Edits to a minibinder against the chi subunit of DNA polymerase III

The starting design is an 80-residue minibinder that sets its β-sheet and first helix against the chi subunit of DNA polymerase III from Pseudomonadota. All structures and outcomes described here come from computational prediction of the interface, not from experiment.

Target: MTEVAFHTGVADPLDYACRLLRKAWRQGARAVVTGAPEQLARLDVQLWTFDPGEFIPHARLRVGQQPAPELLRTPIWLADAGAAAPAAPVLVNLGPDGPDDIQRYERVIEIVGPDDEPRRAARQRWRQYEAAGHQVVHHAKA

Starting design: SKLRELLERGFEVLAVNTNPELPLYLHVRPKEVSDEEIEEVAEIAKELYRERTNKPPRVEVTPEKTAKGIDVIVKVEPKN

Computed backbone of the complex, before any changes:
């Protein structure tokens, strides 16, 4: 079963994602990040500039694109909805839609900003994950 | 392509940033870190840089210890 963790009350979801992905990179982990196209475009730039002393290697994948064969060793992929990102054990979701099939991931990390609409969408995904039998944990941030 | 040249020579390519609003970053993992390999990566990075601008390049090369060994990061930006 996939473990699901919701991180809620996150004031700046993109900054939070950068910190989480830096930790994943330092630990040698692979991850896929999903979100709205605009969120992923901003995250892409932010990951290059976030830490001037440590570059977090990543690539962006748009719908209809195949991962470039030269980049198959890239550990972190920012994937538009419907894009076929390389396999990874961890999914980080920033967007309002959840992944279609979370069973292929070992962990799903949901990052939820403070606004009402994202919180309501996240509650709905939470109920869906529990109904499907996944273990869900909650990390409320103040 | 220039990235394929790196692969054929035994490098792994972890990332490349081609956004013209940012410095070019080329992050590779060589089989061994040597002066010859570093010069080769720097030259390929400059070729990628020249695809987007004619400005004279300033090149910085940084070795970085990682969980998988030593990587080489090449940063190319306009000379000021």
């Amino acid at each position: 079963m996939t473990e699901v963790a919701f991180h809620t009350g996150v004031a700046d979801p993109l900054d939070y994602a950068c910190r989480l992905l830096r930790k994943a990179w330092r630990q040698g982990a692979r991850a896929v990040v999903t979100g709205a196209p605009e969120q992923l475009a901003r995250l892409d730039v932010q990951l290059w500039t976030f830490d001037p002393g440590e570059f977090i290697p990543h690539a962006r994948l748009r719908v209809g694109q195949q991962p470039a064969p030269e980049l198959l060793r890239t550990p972190i992929w920012l994937a538009d909805a419907g894009a076929a990102a390389p396999a990874a054990p961890v999914l980080v979701n920033l967007g309002p839609d959840g992944p279609d099939d979370i069973q292929r991931y070992e962990r799903v990390i949901e990052i939820v900003g403070p606004d009402d609409e994202p919180r309501r969408a996240a509650r709905q995904r939470w109920r869906q994950y529990e109904a499907a039998g996944h273990q869900v944990v909650h990390h409320a941030k103040a | 392509s220039k990235l394929r040249e790196l692969l054929e020579r035994g490098f792994e390519v972890l990332a490349v940033n081609t956004n013209p609003e940012l410095p070019l970053y080329l992050h590779v993992r060589p089989k061994e870190v040597s002066d010859e390999e570093i010069e080769e990566v720097a030259e390929i990075a400059k070729e990628l840089y020249r695809e987007r601008t004619n400005k004279p390049p300033r090149v910085e090369v940084t070795p970085e210890k990682t969980a998988k060994g030593i990587d080489v990061i090449v940063k190319v930006e306009p000379k000021n």

Binder helix 1 meets target E70 through L3, R4 and L7. In strand 1, E12 pairs with target R73, L14 hydrogen-bonds through the backbone to target T74, and A15 lies against target W48 and P57. The remaining strands and a loop mainly cover the target's aromatic W25, W48 and F55.

1. The first variant carries V13R, in strand 1, where valine only grazes target E70, L71, R73 and T74. It ranks far lower than the start. No reliable pose emerges, but a long cationic side chain may fit poorly so near target R73.

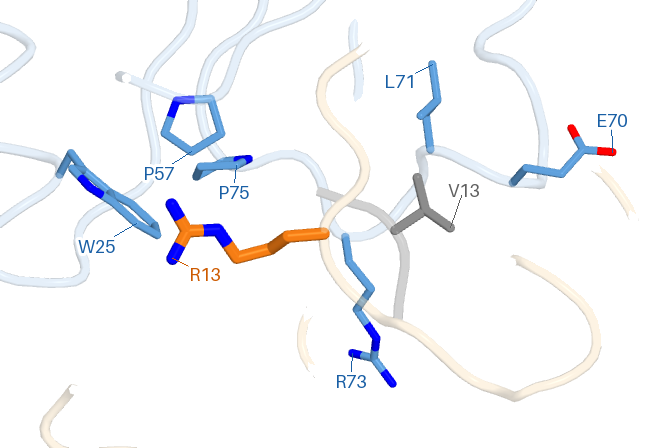
V13R laid onto the earlier pose near target E70, L71 and R73, with the old side chain gray, the new one orange and target residues blue. These views use one predicted model apiece and draw its polar contacts as dashes; the discussion ignores those that don't recur across predictions.

2. R4Y and L7R alter helix 1, where R4 forms a salt bridge with target E70 and L7 rests against it, while A15M replaces the alanine facing target W48 and P57. The predicted loss is large, and the binder cannot be placed with confidence. Removing the ion pair or crowding position 15 could each be responsible.

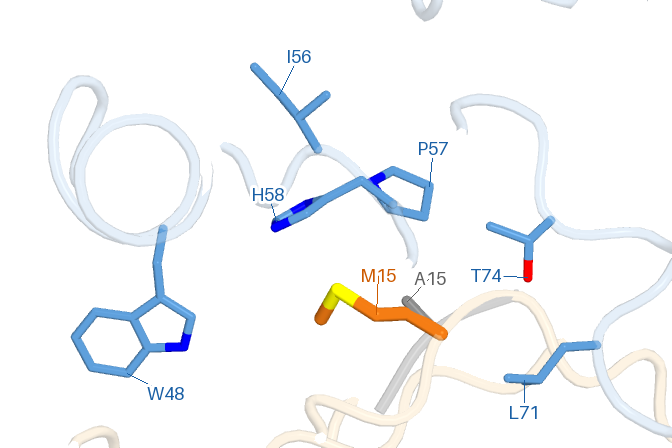
A15M with target W48, P57 and H58.

3. L3I changes a helix 1 leucine that leans on target E70. This is predicted to impair binding. Isoleucine keeps that contact, although binder E12 packs less against target R73. A β-branched residue may suit the helix less well.

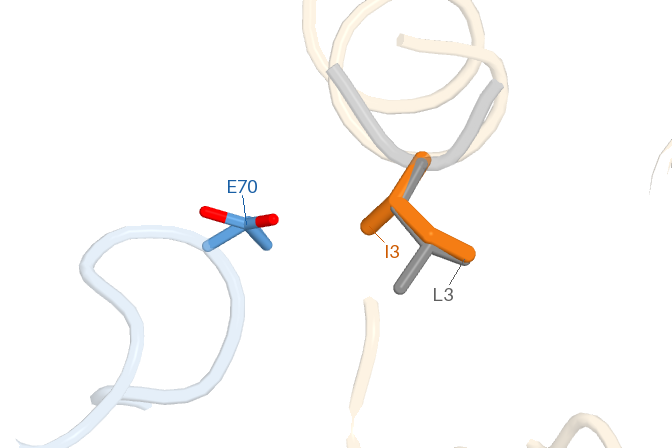
L3I beside target E70.

4. N17L replaces a loop asparagine lying against target W48. The variant is predicted to destabilize the complex greatly. Leucine still meets W48, but binder L22 loses that ring and T66 loses target W25. The loop may need a polar residue here to sit properly.

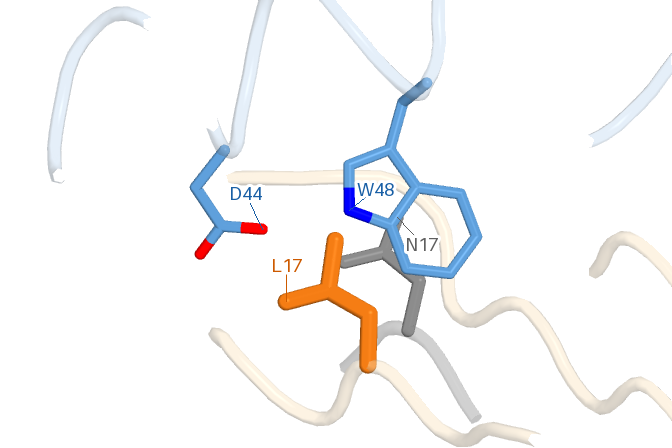
N17L with target D44 and W48.

5. E12D shortens the strand 1 acid that packs and forms a salt bridge with target R73. It is predicted to improve binding and becomes the best design so far. Aspartate preserves both interactions, so the contacts do not explain the gain; a shorter chain may cost less flexibility to hold in place.

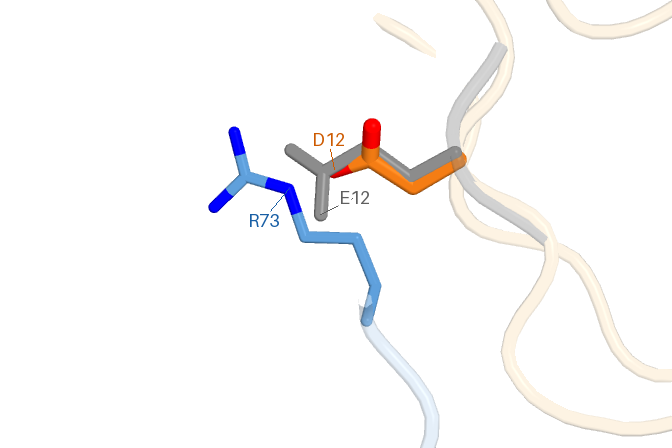
E12D beside target R73.

6. H27W, R29M and E64S come together. In strand 2, H27 touches target W25 and P57 and R29 brushes W25; in strand 3, E64 sits near the like-charged target E54. The combination ranks much lower and yields no dependable pose. Tryptophan may be too large for position 27, though its effect is not isolated.

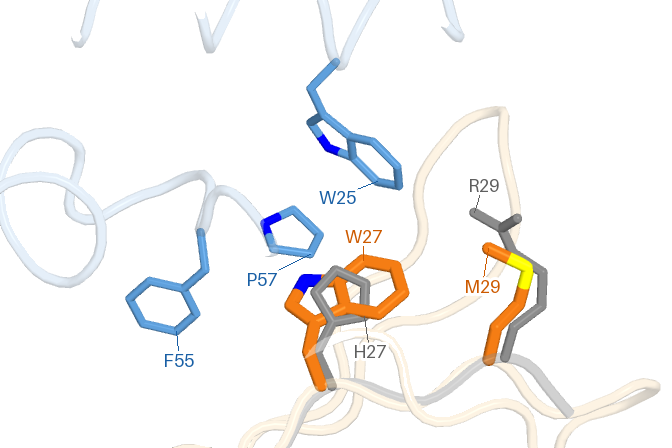
H27W and R29M with target W25, F55 and P57.

7. The next variant combines V13P, L14Y and R29K. V13 now rests on target L71, L14 contacts target W25, P57 and R73 besides bonding to T74, and R29 skims W25. A large loss is predicted. Y14 keeps the backbone bond but lies on target P57, T74 and P75, P13 makes only glancing contact, and K29 has no steady partner. Binder R4 also loses its salt bridge. Proline, which lacks a backbone NH, may distort the strand, and tyrosine may add to the misfit.

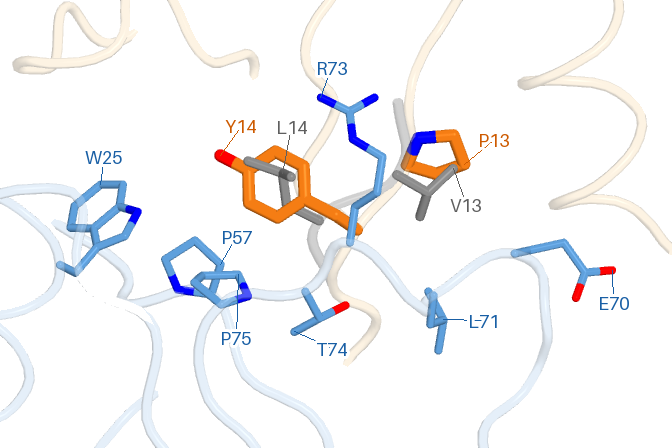
L14Y and V13P with target W25, L71, R73 and T74.

8. L7H edits the other helix 1 leucine lying against target E70. It ranks lower than the best design so far. Histidine still touches E70, leaving no clear explanation in the contacts, although leucine generally favors helices more.

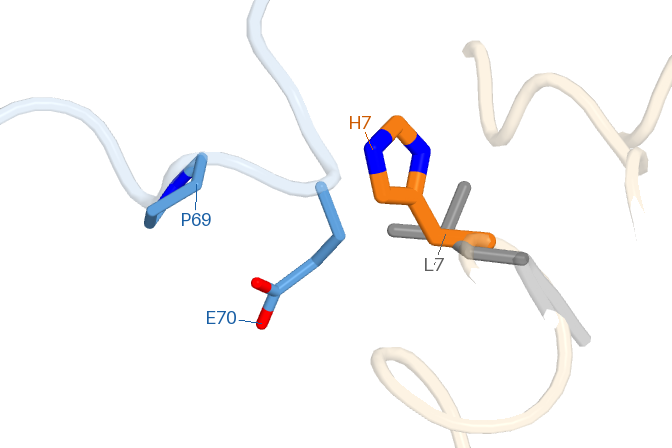
L7H with target P69 and E70.

9. V13A trims the valine that meets target L71. The edit is predicted to be severely damaging, with no trustworthy pose. Alanine probably gives up both nonpolar contact and valine's preference for strands.

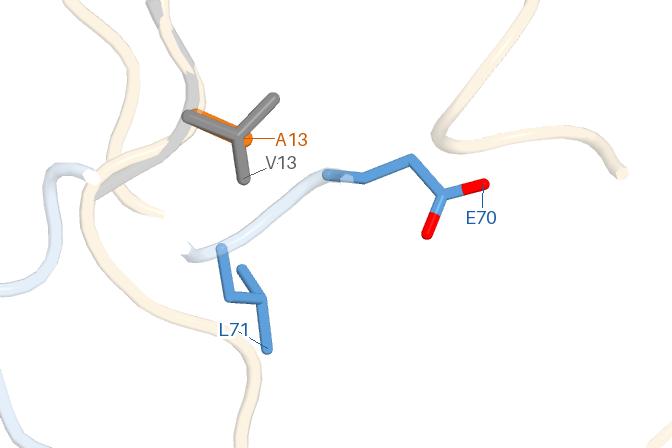
V13A with target E70 and L71.

10. N17E puts an acid in place of the loop asparagine on target W48. It is predicted to stabilize the complex and is carried forward. Glutamate adds a hydrogen bond to W48, which may outweigh the nearby like charge of target D44. Binder H27 and T62 also gain target F55, while Y25 loses it and H27 leaves target W25.

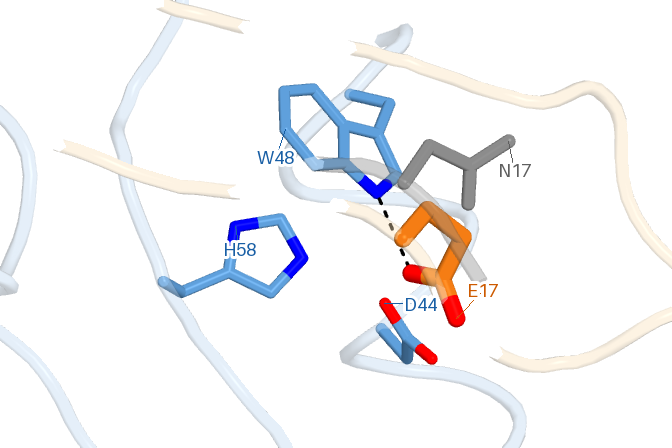
N17E with target D44, W48 and H58.

11. D12Y replaces the acid paired with target R73, alongside T62F and T66I in strand 3, where T62 touches target F55 and T66 currently has no steady contact. The variant ranks far lower. Y12 still packs against R73, F62 against F55, and I66 reaches target W25, but the salt bridge is gone. The added nonpolar surface may not compensate for it.

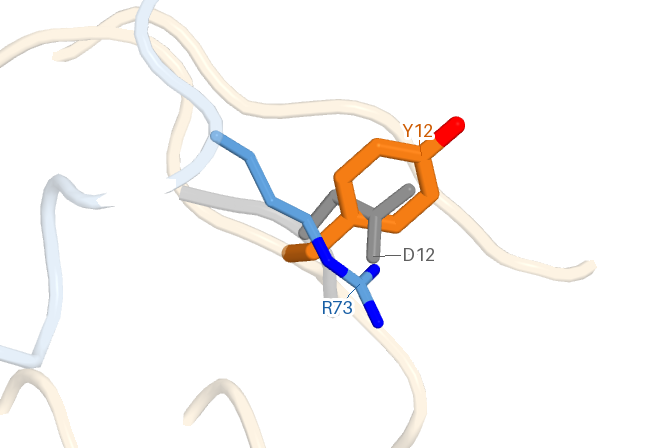
D12Y beside target R73.

12. E17N restores the loop asparagine, together with E64L and I73Q. E17 hydrogen-bonds to target W48; E64 lies against target E54 and bonds to the F55 backbone; I73, in strand 4, rests on F55. The set is predicted to be advantageous and becomes the best design so far. Q73 keeps the packing and now hydrogen-bonds to the F55 backbone, L64 only grazes target W25 and E54, and N17 stays on W48. Binder Y25 regains F55 and H27 regains W25. Removing acids near target acids while retaining a backbone bond is a plausible explanation, but no single edit can be credited.

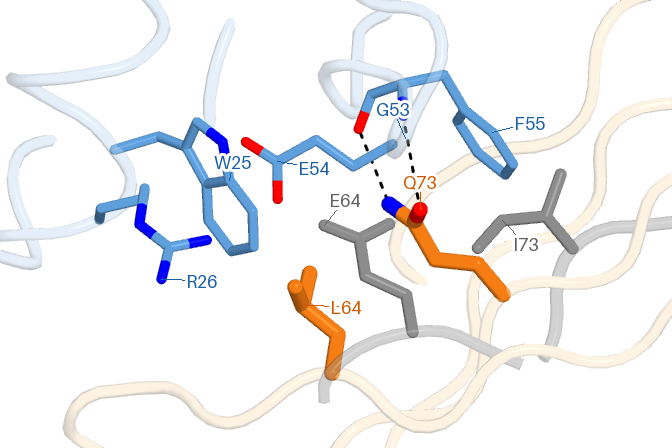
E64L and I73Q with target W25, E54 and F55.

13. D12E, V13L and L14A alter consecutive strand 1 residues: D12 pairs with target R73, V13 touches target L71, and L14 covers target W25, R73 and P75 while bonding to T74. Together they are predicted to impair binding. L13 reaches target E70 as well as L71, but A14 retains only the backbone bond, and both E12 and binder R4 lack their salt bridges. Lost packing and charge pairing probably both contribute.

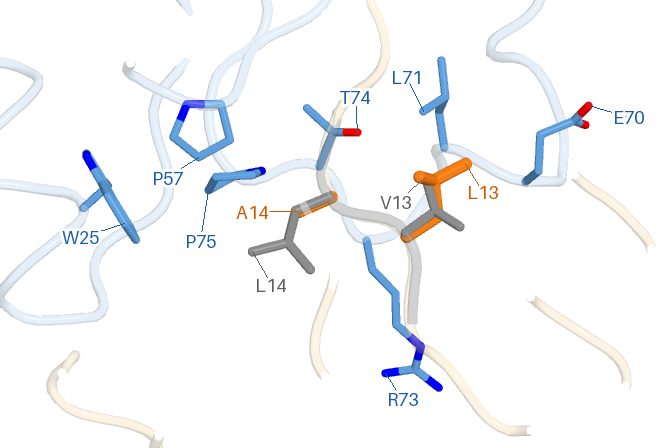
L14A and V13L with target W25, L71, R73 and P75.

14. S1Q lengthens the N-terminal residue, which just reaches target E70. The result is a predicted loss. Glutamine finds no steady partner and binder L22 gains target W48, changes that offer little explanation.

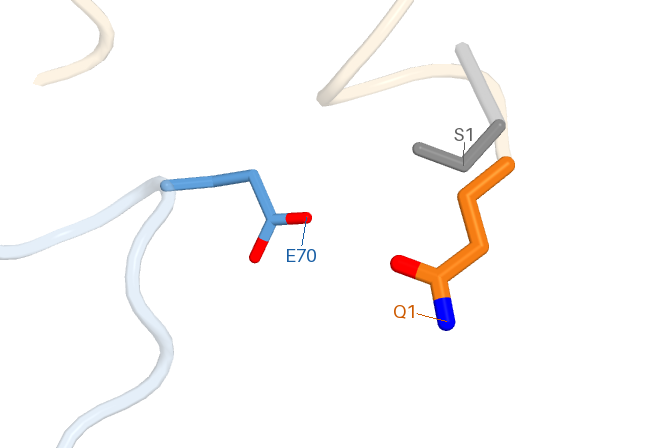
S1Q near target E70.

15. R4K, L14N and L26Q change the arginine paired with target E70, the leucine on target W25, R73 and P75, and a strand 2 leucine that brushes target F55. The complex is predicted to be strongly destabilized, and its pose is uncertain. Making both leucines polar may weaken the interface, the fold, or both.

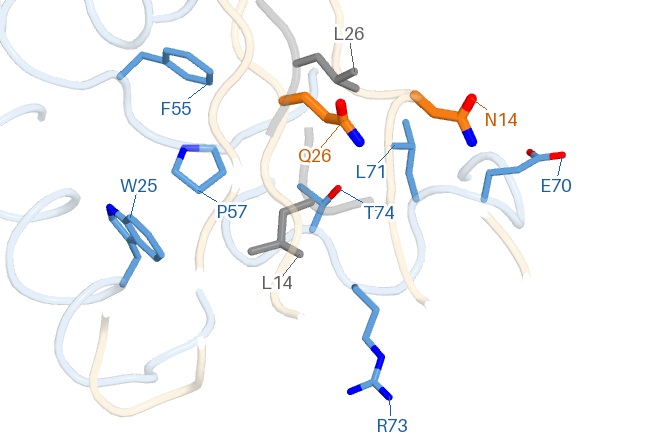
L14N and L26Q laid onto the earlier pose near target W25, F55 and R73.

16. V13A is made again, now in the design from variant 12, where valine still rests on target L71. It ranks lower. Alanine only skims target E70, L71 and R73, while binder V16 picks up L71. That substitute contact may be why the loss is milder than in variant 9.

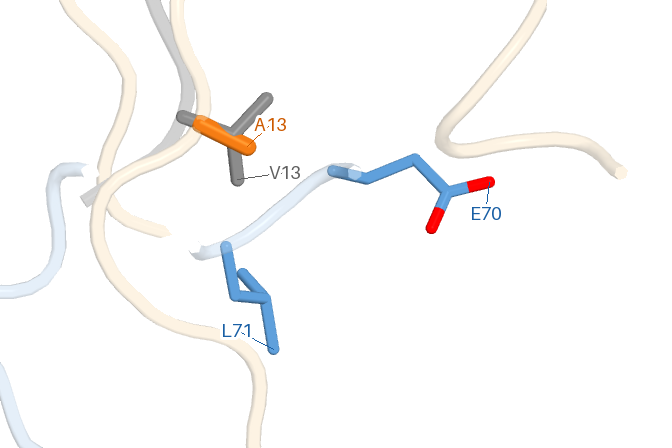
V13A with target E70 and L71.

17. V13T, L14H and N17Y replace the residues on target L71, on target W25, R73 and P75, and on target W48, respectively. Predicted binding is heavily impaired, and no credible pose is found. Greater polarity in strand 1 and greater bulk in the loop are both possible causes.

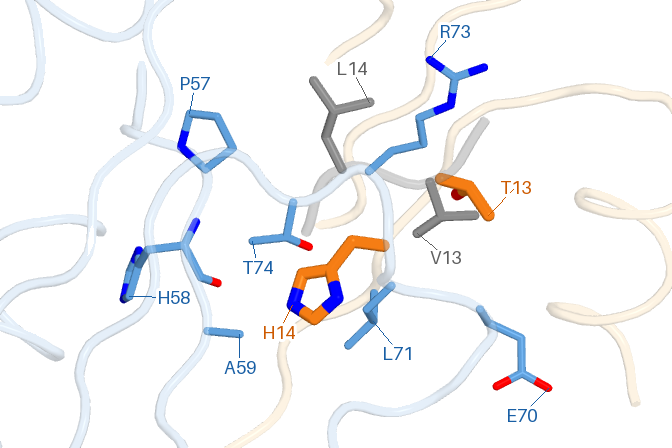
L14H and V13T laid onto the earlier pose near target P57, L71 and R73.

The best design overall is variant 12, which differs from the start by E12D, E64L and I73Q. It ranks far higher than the start, and its interface is predicted with confidence.

Final design: SKLRELLERGFDVLAVNTNPELPLYLHVRPKEVSDEEIEEVAEIAKELYRERTNKPPRVEVTPLKTAKGIDVQVKVEPKN

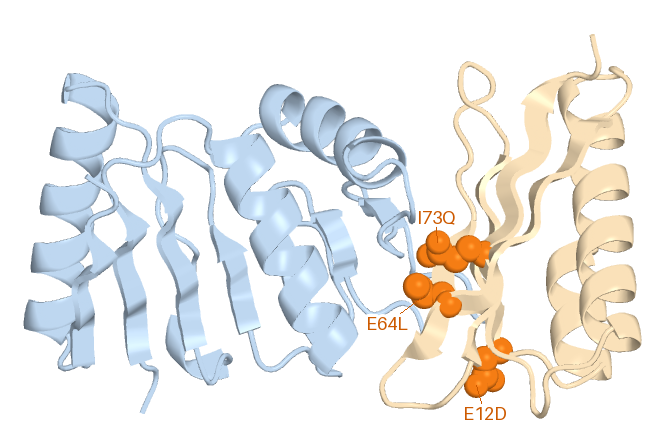
The final complex, with the target pale blue, the binder pale orange and side chains that differ from the start as orange spheres.

For this target, the predictions favor a binder strand that bonds to the backbone of target T74, with an acid at position 12, preferably aspartate, facing target R73, valine at 13 against target L71, and leucine at 14 against target W25, R73 and P75. They also favor keeping L3, R4 and L7 around target E70, and A15, Y25 and H27 over the target's aromatic and proline surface, although R4, L14, A15 and H27 change only in combinations and Y25 is never varied.

Beside target W48, position 17 does better with asparagine or glutamate than with leucine. Near target E54 and F55, the favored combination is an uncharged residue at 64 and a glutamine at 73 that can bond to the backbone. The predictions argue against shrinking or charging position 13 and, less directly, against giving up the salt bridges, making position 14 polar, or adding bulk at 15 and 27.